Interviewer: The target is a DUF4031 domain-containing protein.

Target sequence: MAVYVDNVQHRFGRMIMCHLWADSQDELFAMVDRIGVASKWFQHPPKASWEHFDIGLSKKALAIAAGAVETDRFGPLEHVARRAGDQAKCDQIARLRAARGRTPGALVGSG

Starting minibinder sequence: DPDDMSDEEVMAAFQADREEQSKKSPKYREIGEKVMAEYEEAKKKGDPDFTAMTAYKAFNDIVFMQQVLDELQ

Here is the predicted structure of the unmutated complex.
């Protein structure tokens, strides 16, 4: 299972929200069911640009406790680029992450 | 919390954020105009799923992705 959250902090009303996404819809809906996020909040094309949920900080903590992988603000674009087969964009993200610092085991020198 | 805001409050928040983002670039203004047009069309058709919060979240998402794209450069 690979489910992800980012470190974005968007304000919607009184809530601070980040993005939640996954490698598959099944993994995504299993996670939101587990952490108590209603499926009606699923964001997807054509209204949204990609498949995700916006979740608040308490739900983010629950997702991480349930095994979601924390990413940076490039995580969403990386996901979209991989699904589109856009290797050039994936390489750009990897280079930018390497320049700013990276987690151990992340892509190193791939371009 | 989505349940804590009326449609009017959500729309007001959306228009304020839309105006602020529009000052940064014509592309954000164009995104806002498109989302608003889609919302108005859906409202005319009586689409119950295209609420003010749906429009606001769509705008925020598309602008965010464009901003991240611009950062990659």

Designer: Every structure and every effect on binding discussed here is a computed prediction, not a measurement.

Interviewer: What happens with binder mutations F to R at position 50, D to R at position 61 and E to F at position 71?

Designer: The variant is a much poorer predicted binder, with no reliable placement on the target. Originally, binder F50 rests against target K47, D61 hydrogen-bonds to target S49 and W50, and E71 pairs with target R73 and R100. Any of these disruptions could be responsible.

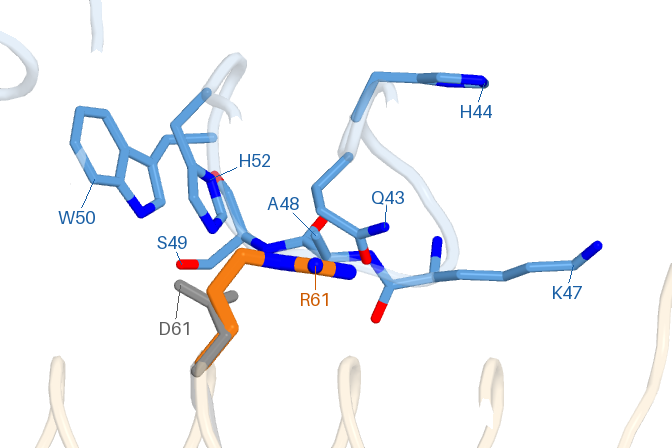
D to R at position 61, overlaid on the earlier pose, with the old side chain gray, the new one orange and target residues, including S49, W50 and H52, blue. These views use one predicted model apiece and draw its polar contacts as dashes; only those that persist from model to model count as bonds in the text.

Interviewer: And L to E at position 72?

Designer: That is a poorer predicted binder. The leucine nestles among target F74, L77, K89, Q92, I93 and L96, while glutamate finds no lasting contact. This largely hydrophobic patch probably cannot repay the cost of stripping water from a charge.

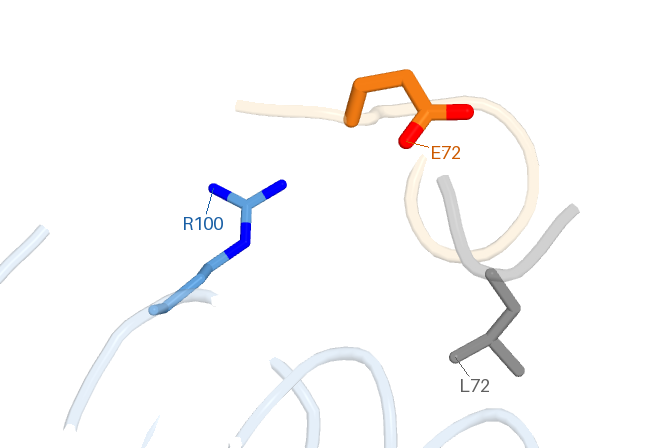
L to E at position 72, with the old binder overlaid on the new pose and target R100 shown.

Interviewer: What about D to F at position 61 with M to Q at position 65?

Designer: The pair gives a far poorer predicted binder. Phenylalanine still touches target S49 and W50 but loses the hydrogen bonds, and glutamine gives up methionine's packing against target W50, P76 and L77. Either loss could matter.

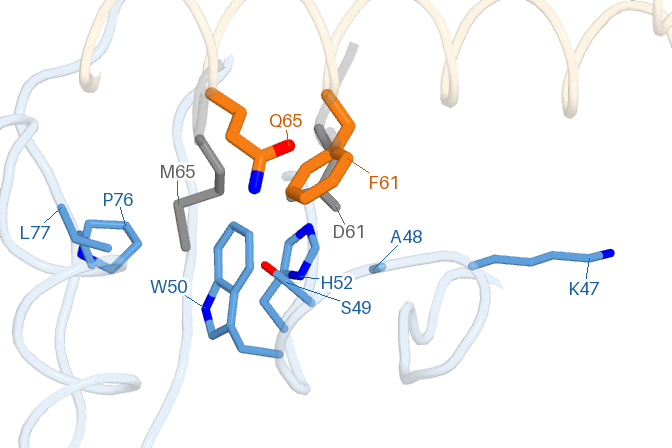
D to F at position 61 and M to Q at position 65, with target S49, W50, P76 and L77.

Interviewer: How does N to L at position 60 fare?

Designer: Predicted binding is about the same. Leucine keeps the contact with target F12 and drops the hydrogen bond to target H10, which suggests that bond is dispensable. The starting design remains the current lead.

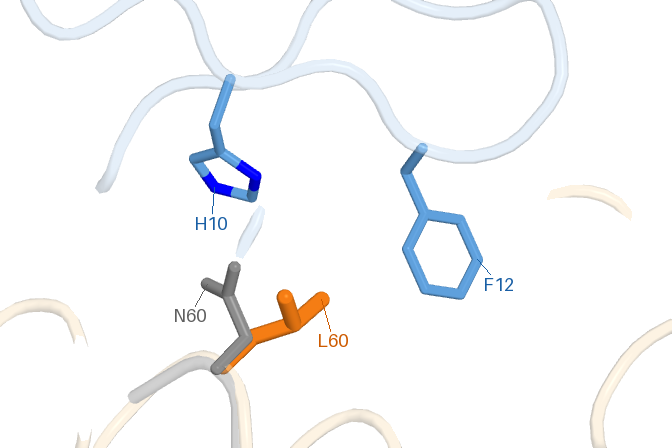
N to L at position 60, with target H10 and F12.

Interviewer: Take D to L at position 1, D to L at position 61 and F to Y at position 64.

Designer: This is a much poorer predicted binder. Position 1 only grazes the target either way, and tyrosine keeps the old ring's packing while adding a hydrogen bond to the backbone of target R73. Binder L61 cannot hydrogen-bond to target S49 and W50, a plausible cause, though not an isolated one.

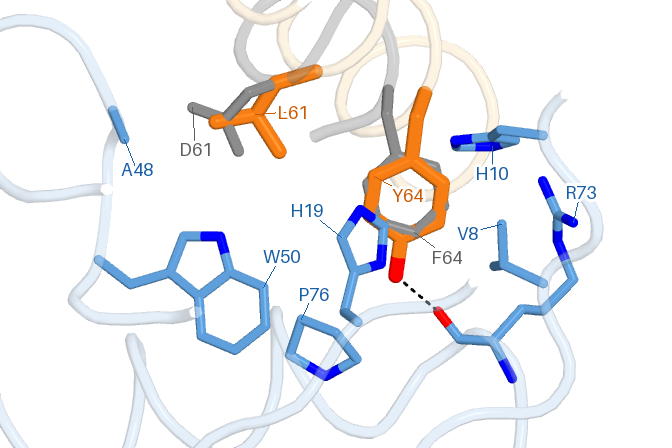
F to Y at position 64 and D to L at position 61, with target H19, W50 and R73.

Interviewer: What does L to A at position 69 do?

Designer: It makes a comparable predicted binder and is not kept. Leucine lies against target L77 and K89, whereas alanine just brushes L77, so that packing seems to contribute little.

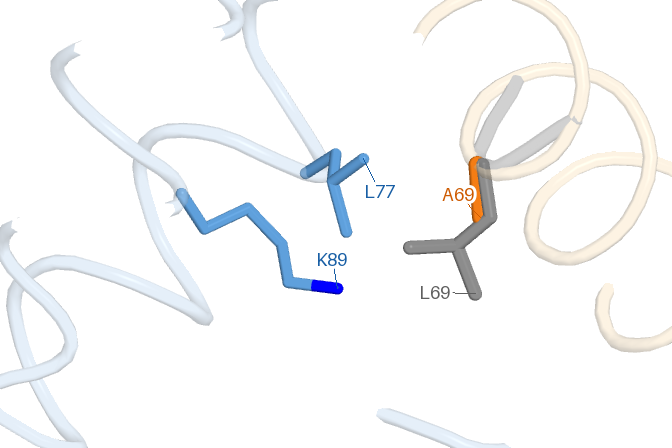
L to A at position 69, with target L77 and K89.

Interviewer: And I to L at position 62, V to T at position 68 and L to E at position 69?

Designer: That is a better predicted binder, and it becomes the current lead. Threonine, similar to valine in shape, stays against target F74 and L77 and adds a hydrogen bond to target R73. Glutamate still touches target L77 and forms a salt bridge with target K89. Binder L62 has no persistent contact, so the polar additions are the likelier explanation, but their shares are unknown.

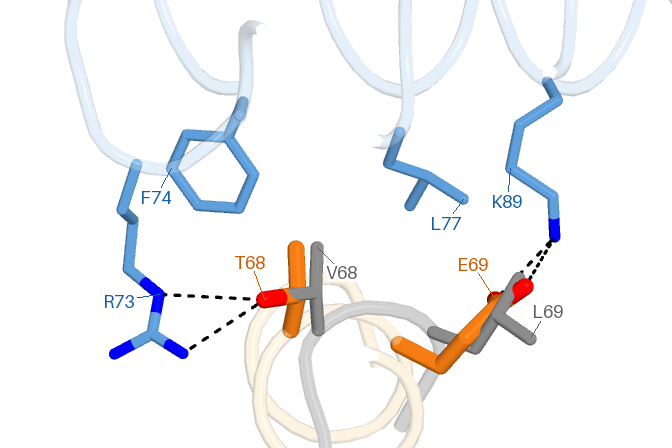
V to T at position 68 and L to E at position 69, with target R73, F74, L77 and K89.

Interviewer: From there, what about N to L at position 60 with L to D at position 72?

Designer: The result is a far poorer predicted binder, without a trustworthy bound structure. The mutation at position 60 is neutral alone in the starting design, so suspicion falls on replacing the leucine that covers target F74, I93 and L96 with a short, charged residue.

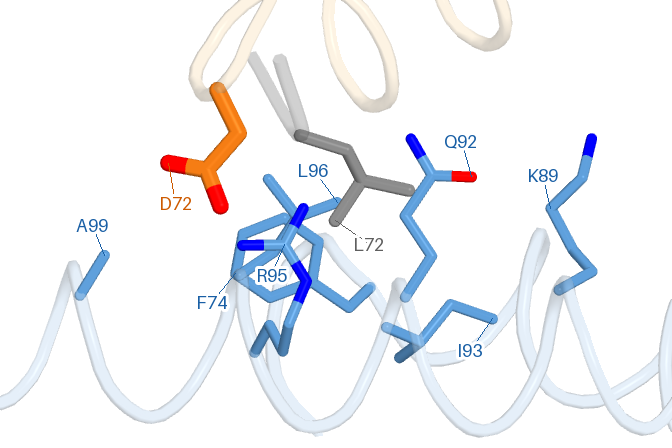
L to D at position 72, with target F74, I93 and L96.

Interviewer: How about K to I at position 57?

Designer: It is a poorer predicted binder. Isoleucine preserves contact with target F12, W41 and Q43 but loses the salt bridge to target D54, apparently without enough in return.

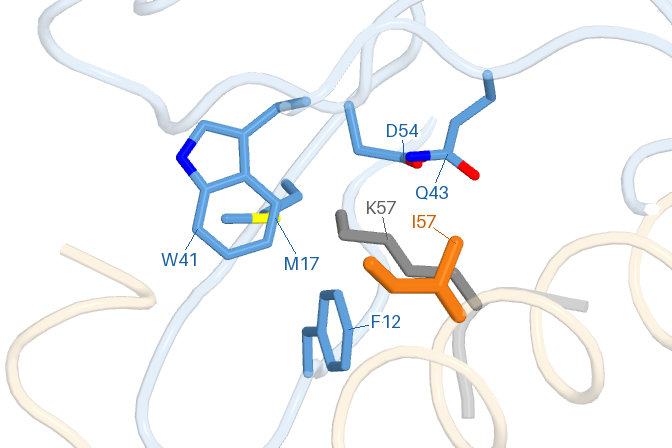
K to I at position 57, with target F12, W41, Q43 and D54.

Interviewer: What comes of T to Y at position 54 with E to W at position 69?

Designer: A much poorer predicted binder. Tyrosine gains a hydrogen bond to the backbone of target K47, but tryptophan loses the salt bridge with target K89 and the contact with target L77. Binder D3 also loses its pairing with target K40. The added bulk may unsettle the fit, though neither mutation can be singled out.

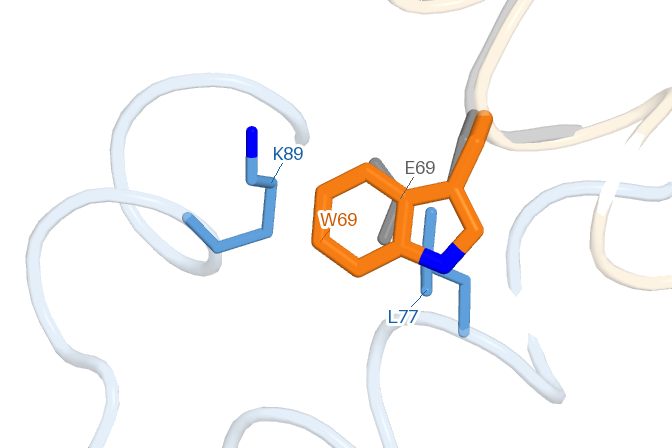
E to W at position 69, with target L77 and K89.

Interviewer: Consider P to Q at position 2, E to L at position 69 and L to D at position 72.

Designer: Together they make a poorer predicted binder. Glutamine adds a hydrogen bond to the backbone of target D54. However, position 69 loses its salt bridge to target K89, and binder D72 reaches only L96 in the target's hydrophobic patch. Those losses probably outweigh the gain.

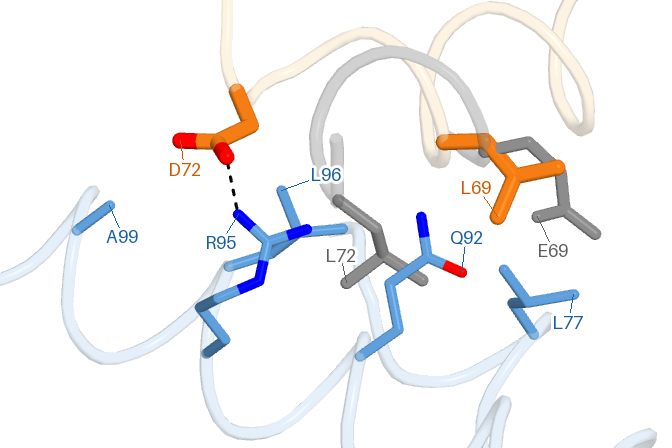
L to D at position 72 and E to L at position 69, with the old binder overlaid on the new pose and target L77, Q92 and L96 shown.

Interviewer: And M to A at position 53?

Designer: This is a better predicted binder and takes over as the current lead. Alanine touches target W41 just as methionine does. Meanwhile, binder N60 switches its hydrogen bond from target H10 to the backbone of target R11. A smaller side chain may let the helix settle differently, but the contacts offer no clear explanation.

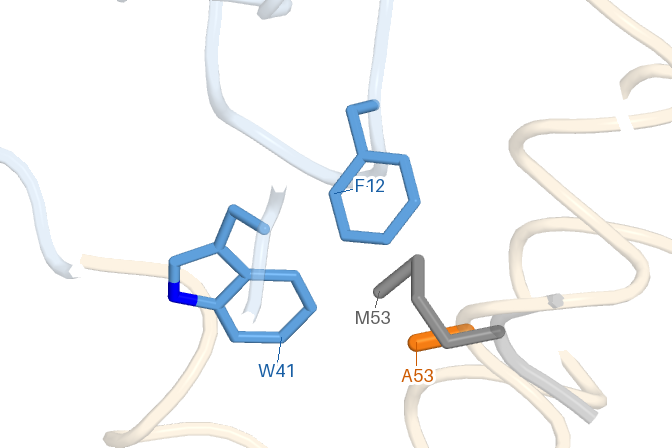
M to A at position 53, with target F12 and W41.

Interviewer: What about E to S at position 20, Y to E at position 56 and E to D at position 71?

Designer: That variant is a far poorer predicted binder. Position 20 has no stable contact before or after. Position 56 loses its hydrogen bond to the backbone of target G13, and the shorter acid at 71 keeps target R73 but no longer reaches target R100 or F74. Lost reach at either site could contribute.

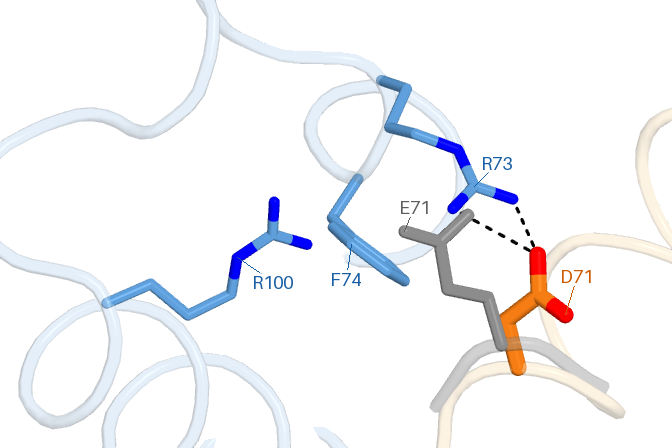
E to D at position 71, with target R73, F74 and R100.

Interviewer: How do D to A at position 17, F to Y at position 50 and K to F at position 57 fare?

Designer: Predicted binding is essentially unchanged, so the current lead stays. Position 17 loses a glancing contact with target R11, and either ring at 50 rests on target K47. Binder F57 gives up the salt bridge but packs against target M17 and D54 alongside the lysine's other partners. That broader packing may compensate, although the accompanying mutations could too.

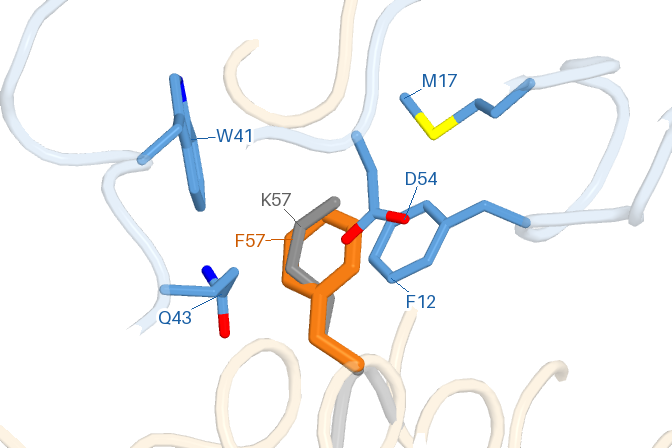
K to F at position 57, with target F12, M17, W41, Q43 and D54.

Interviewer: And D to V at position 61 with L to N at position 72?

Designer: It is a much poorer predicted binder, and its placement is uncertain. Valine cannot supply the hydrogen bonds to target S49 and W50, while asparagine is a polar substitute for the leucine against target F74, I93 and L96. Both sites seem to receive unsuitable chemistry.

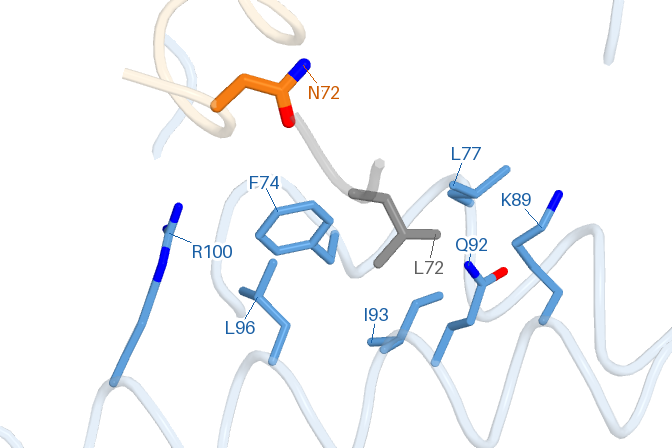
L to N at position 72, overlaid on the earlier pose, with target F74, I93 and L96.

Interviewer: What does E to R at position 20 do?

Designer: It gives a similar predicted binder and is not carried forward. Glutamate has no consistent partner, whereas arginine lies against target R11. Repulsion between the positive charges may cancel the new packing.

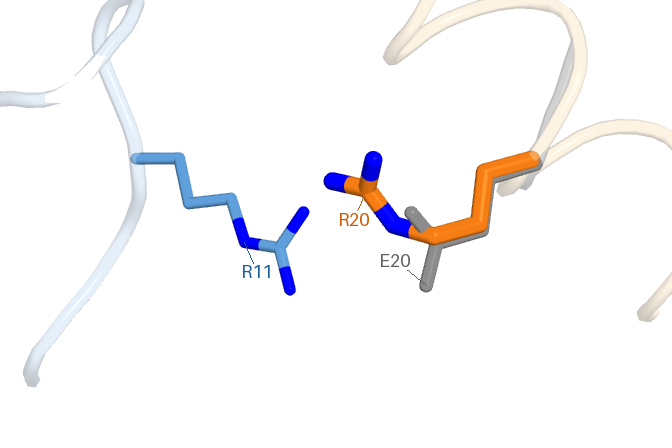
E to R at position 20, with target R11.

Interviewer: Take D to Q at position 3 with F to V at position 64.

Designer: A poorer predicted binder results. Glutamine trades a salt bridge with target K40 for contact with target W41. Valine touches target V8, H10 and H19 but misses target R73 and P76, which the ring reaches. The lost charge pair and the smaller side chain are both plausible causes.

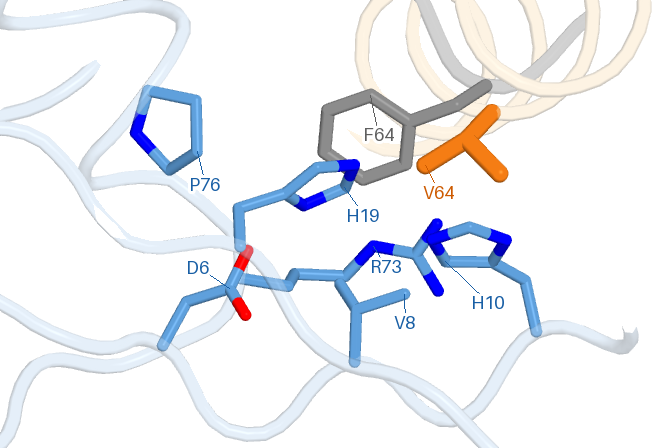
F to V at position 64, with target V8, H10, H19, R73 and P76.

Interviewer: How about P to I at position 2?

Designer: Predicted binding holds level, and the current lead stays. Isoleucine keeps proline's contacts with target F12, M15 and W41 and adds target M17, to no evident benefit.

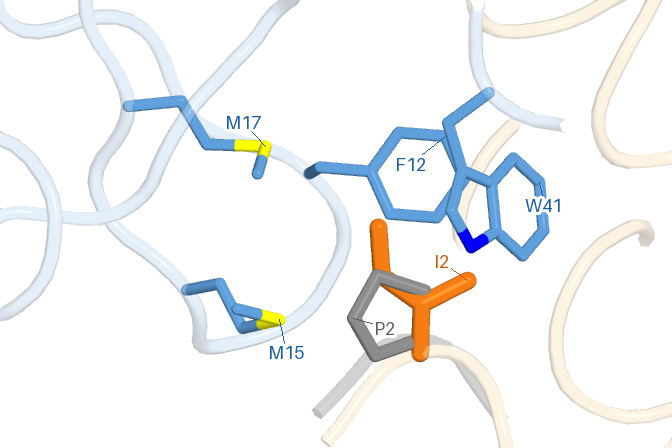
P to I at position 2, with target F12, M15, M17 and W41.

Interviewer: And D to S at position 1 with T to M at position 54?

Designer: This is a better predicted binder and becomes the current lead. Position 1 still only skims target M15, while position 54 moves its contact from target K47 to target W41. Elsewhere, binder D61 gains contact with target H52, and binder M65 with target L77. Flexible methionine against an aromatic ring may explain the gain, but neither mutation appears alone.

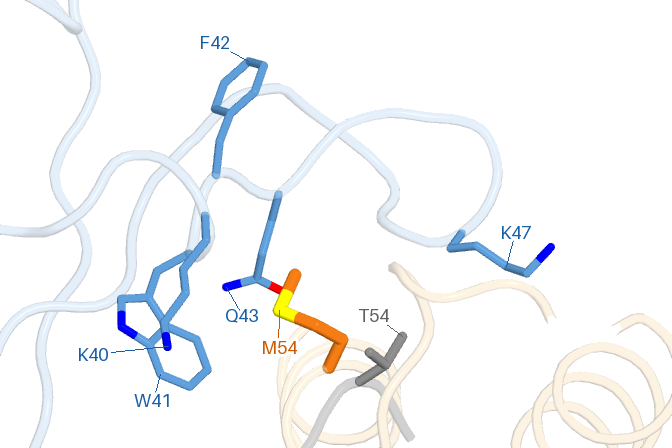
T to M at position 54, with target W41 and K47.

Interviewer: Which design is best overall?

Designer: That current lead, a far better predicted binder than the start, with a confidently modelled interface. It carries D to S at position 1, M to A at position 53, T to M at position 54, I to L at position 62, V to T at position 68 and L to E at position 69.

Final sequence: SPDDMSDEEVMAAFQADREEQSKKSPKYREIGEKVMAEYEEAKKKGDPDFTAAMAYKAFNDLVFMQQTEDELQ

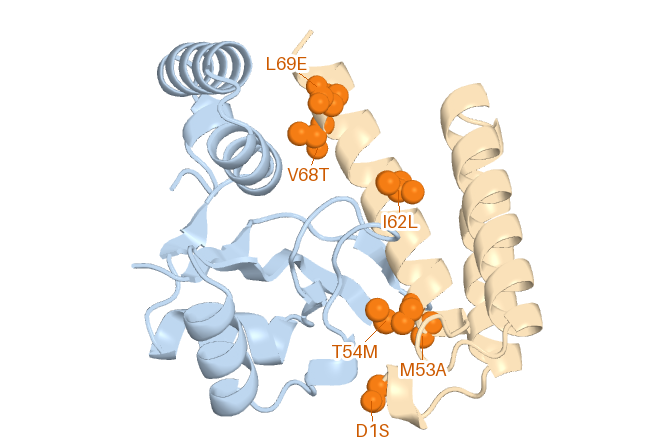
The final complex, with the target pale blue, the binder pale orange and side chains that differ from the start as orange spheres.

Interviewer: What does this target want from a binder?

Designer: The predictions favor an interface carried by the binder's third helix. They favor hydrophobic leucine at 72 against target F74, I93 and L96, and lysine at 57 paired with target D54, though phenylalanine may substitute there. Evidence from combined mutations points to aspartate at 61 for hydrogen bonds to target S49 and W50, aromatic rings at 56 and 64, methionine at 65, and glutamate at 71 beside target R73.

They also favor small alanine at 53 and, less separably, methionine at 54, both against target W41, with threonine at 68 and glutamate at 69 as polar partners for target R73 and K89. They argue against charged or polar residues at 72, replacing the aspartate at 61, and giving up the salt bridge at 57 without compensating contacts.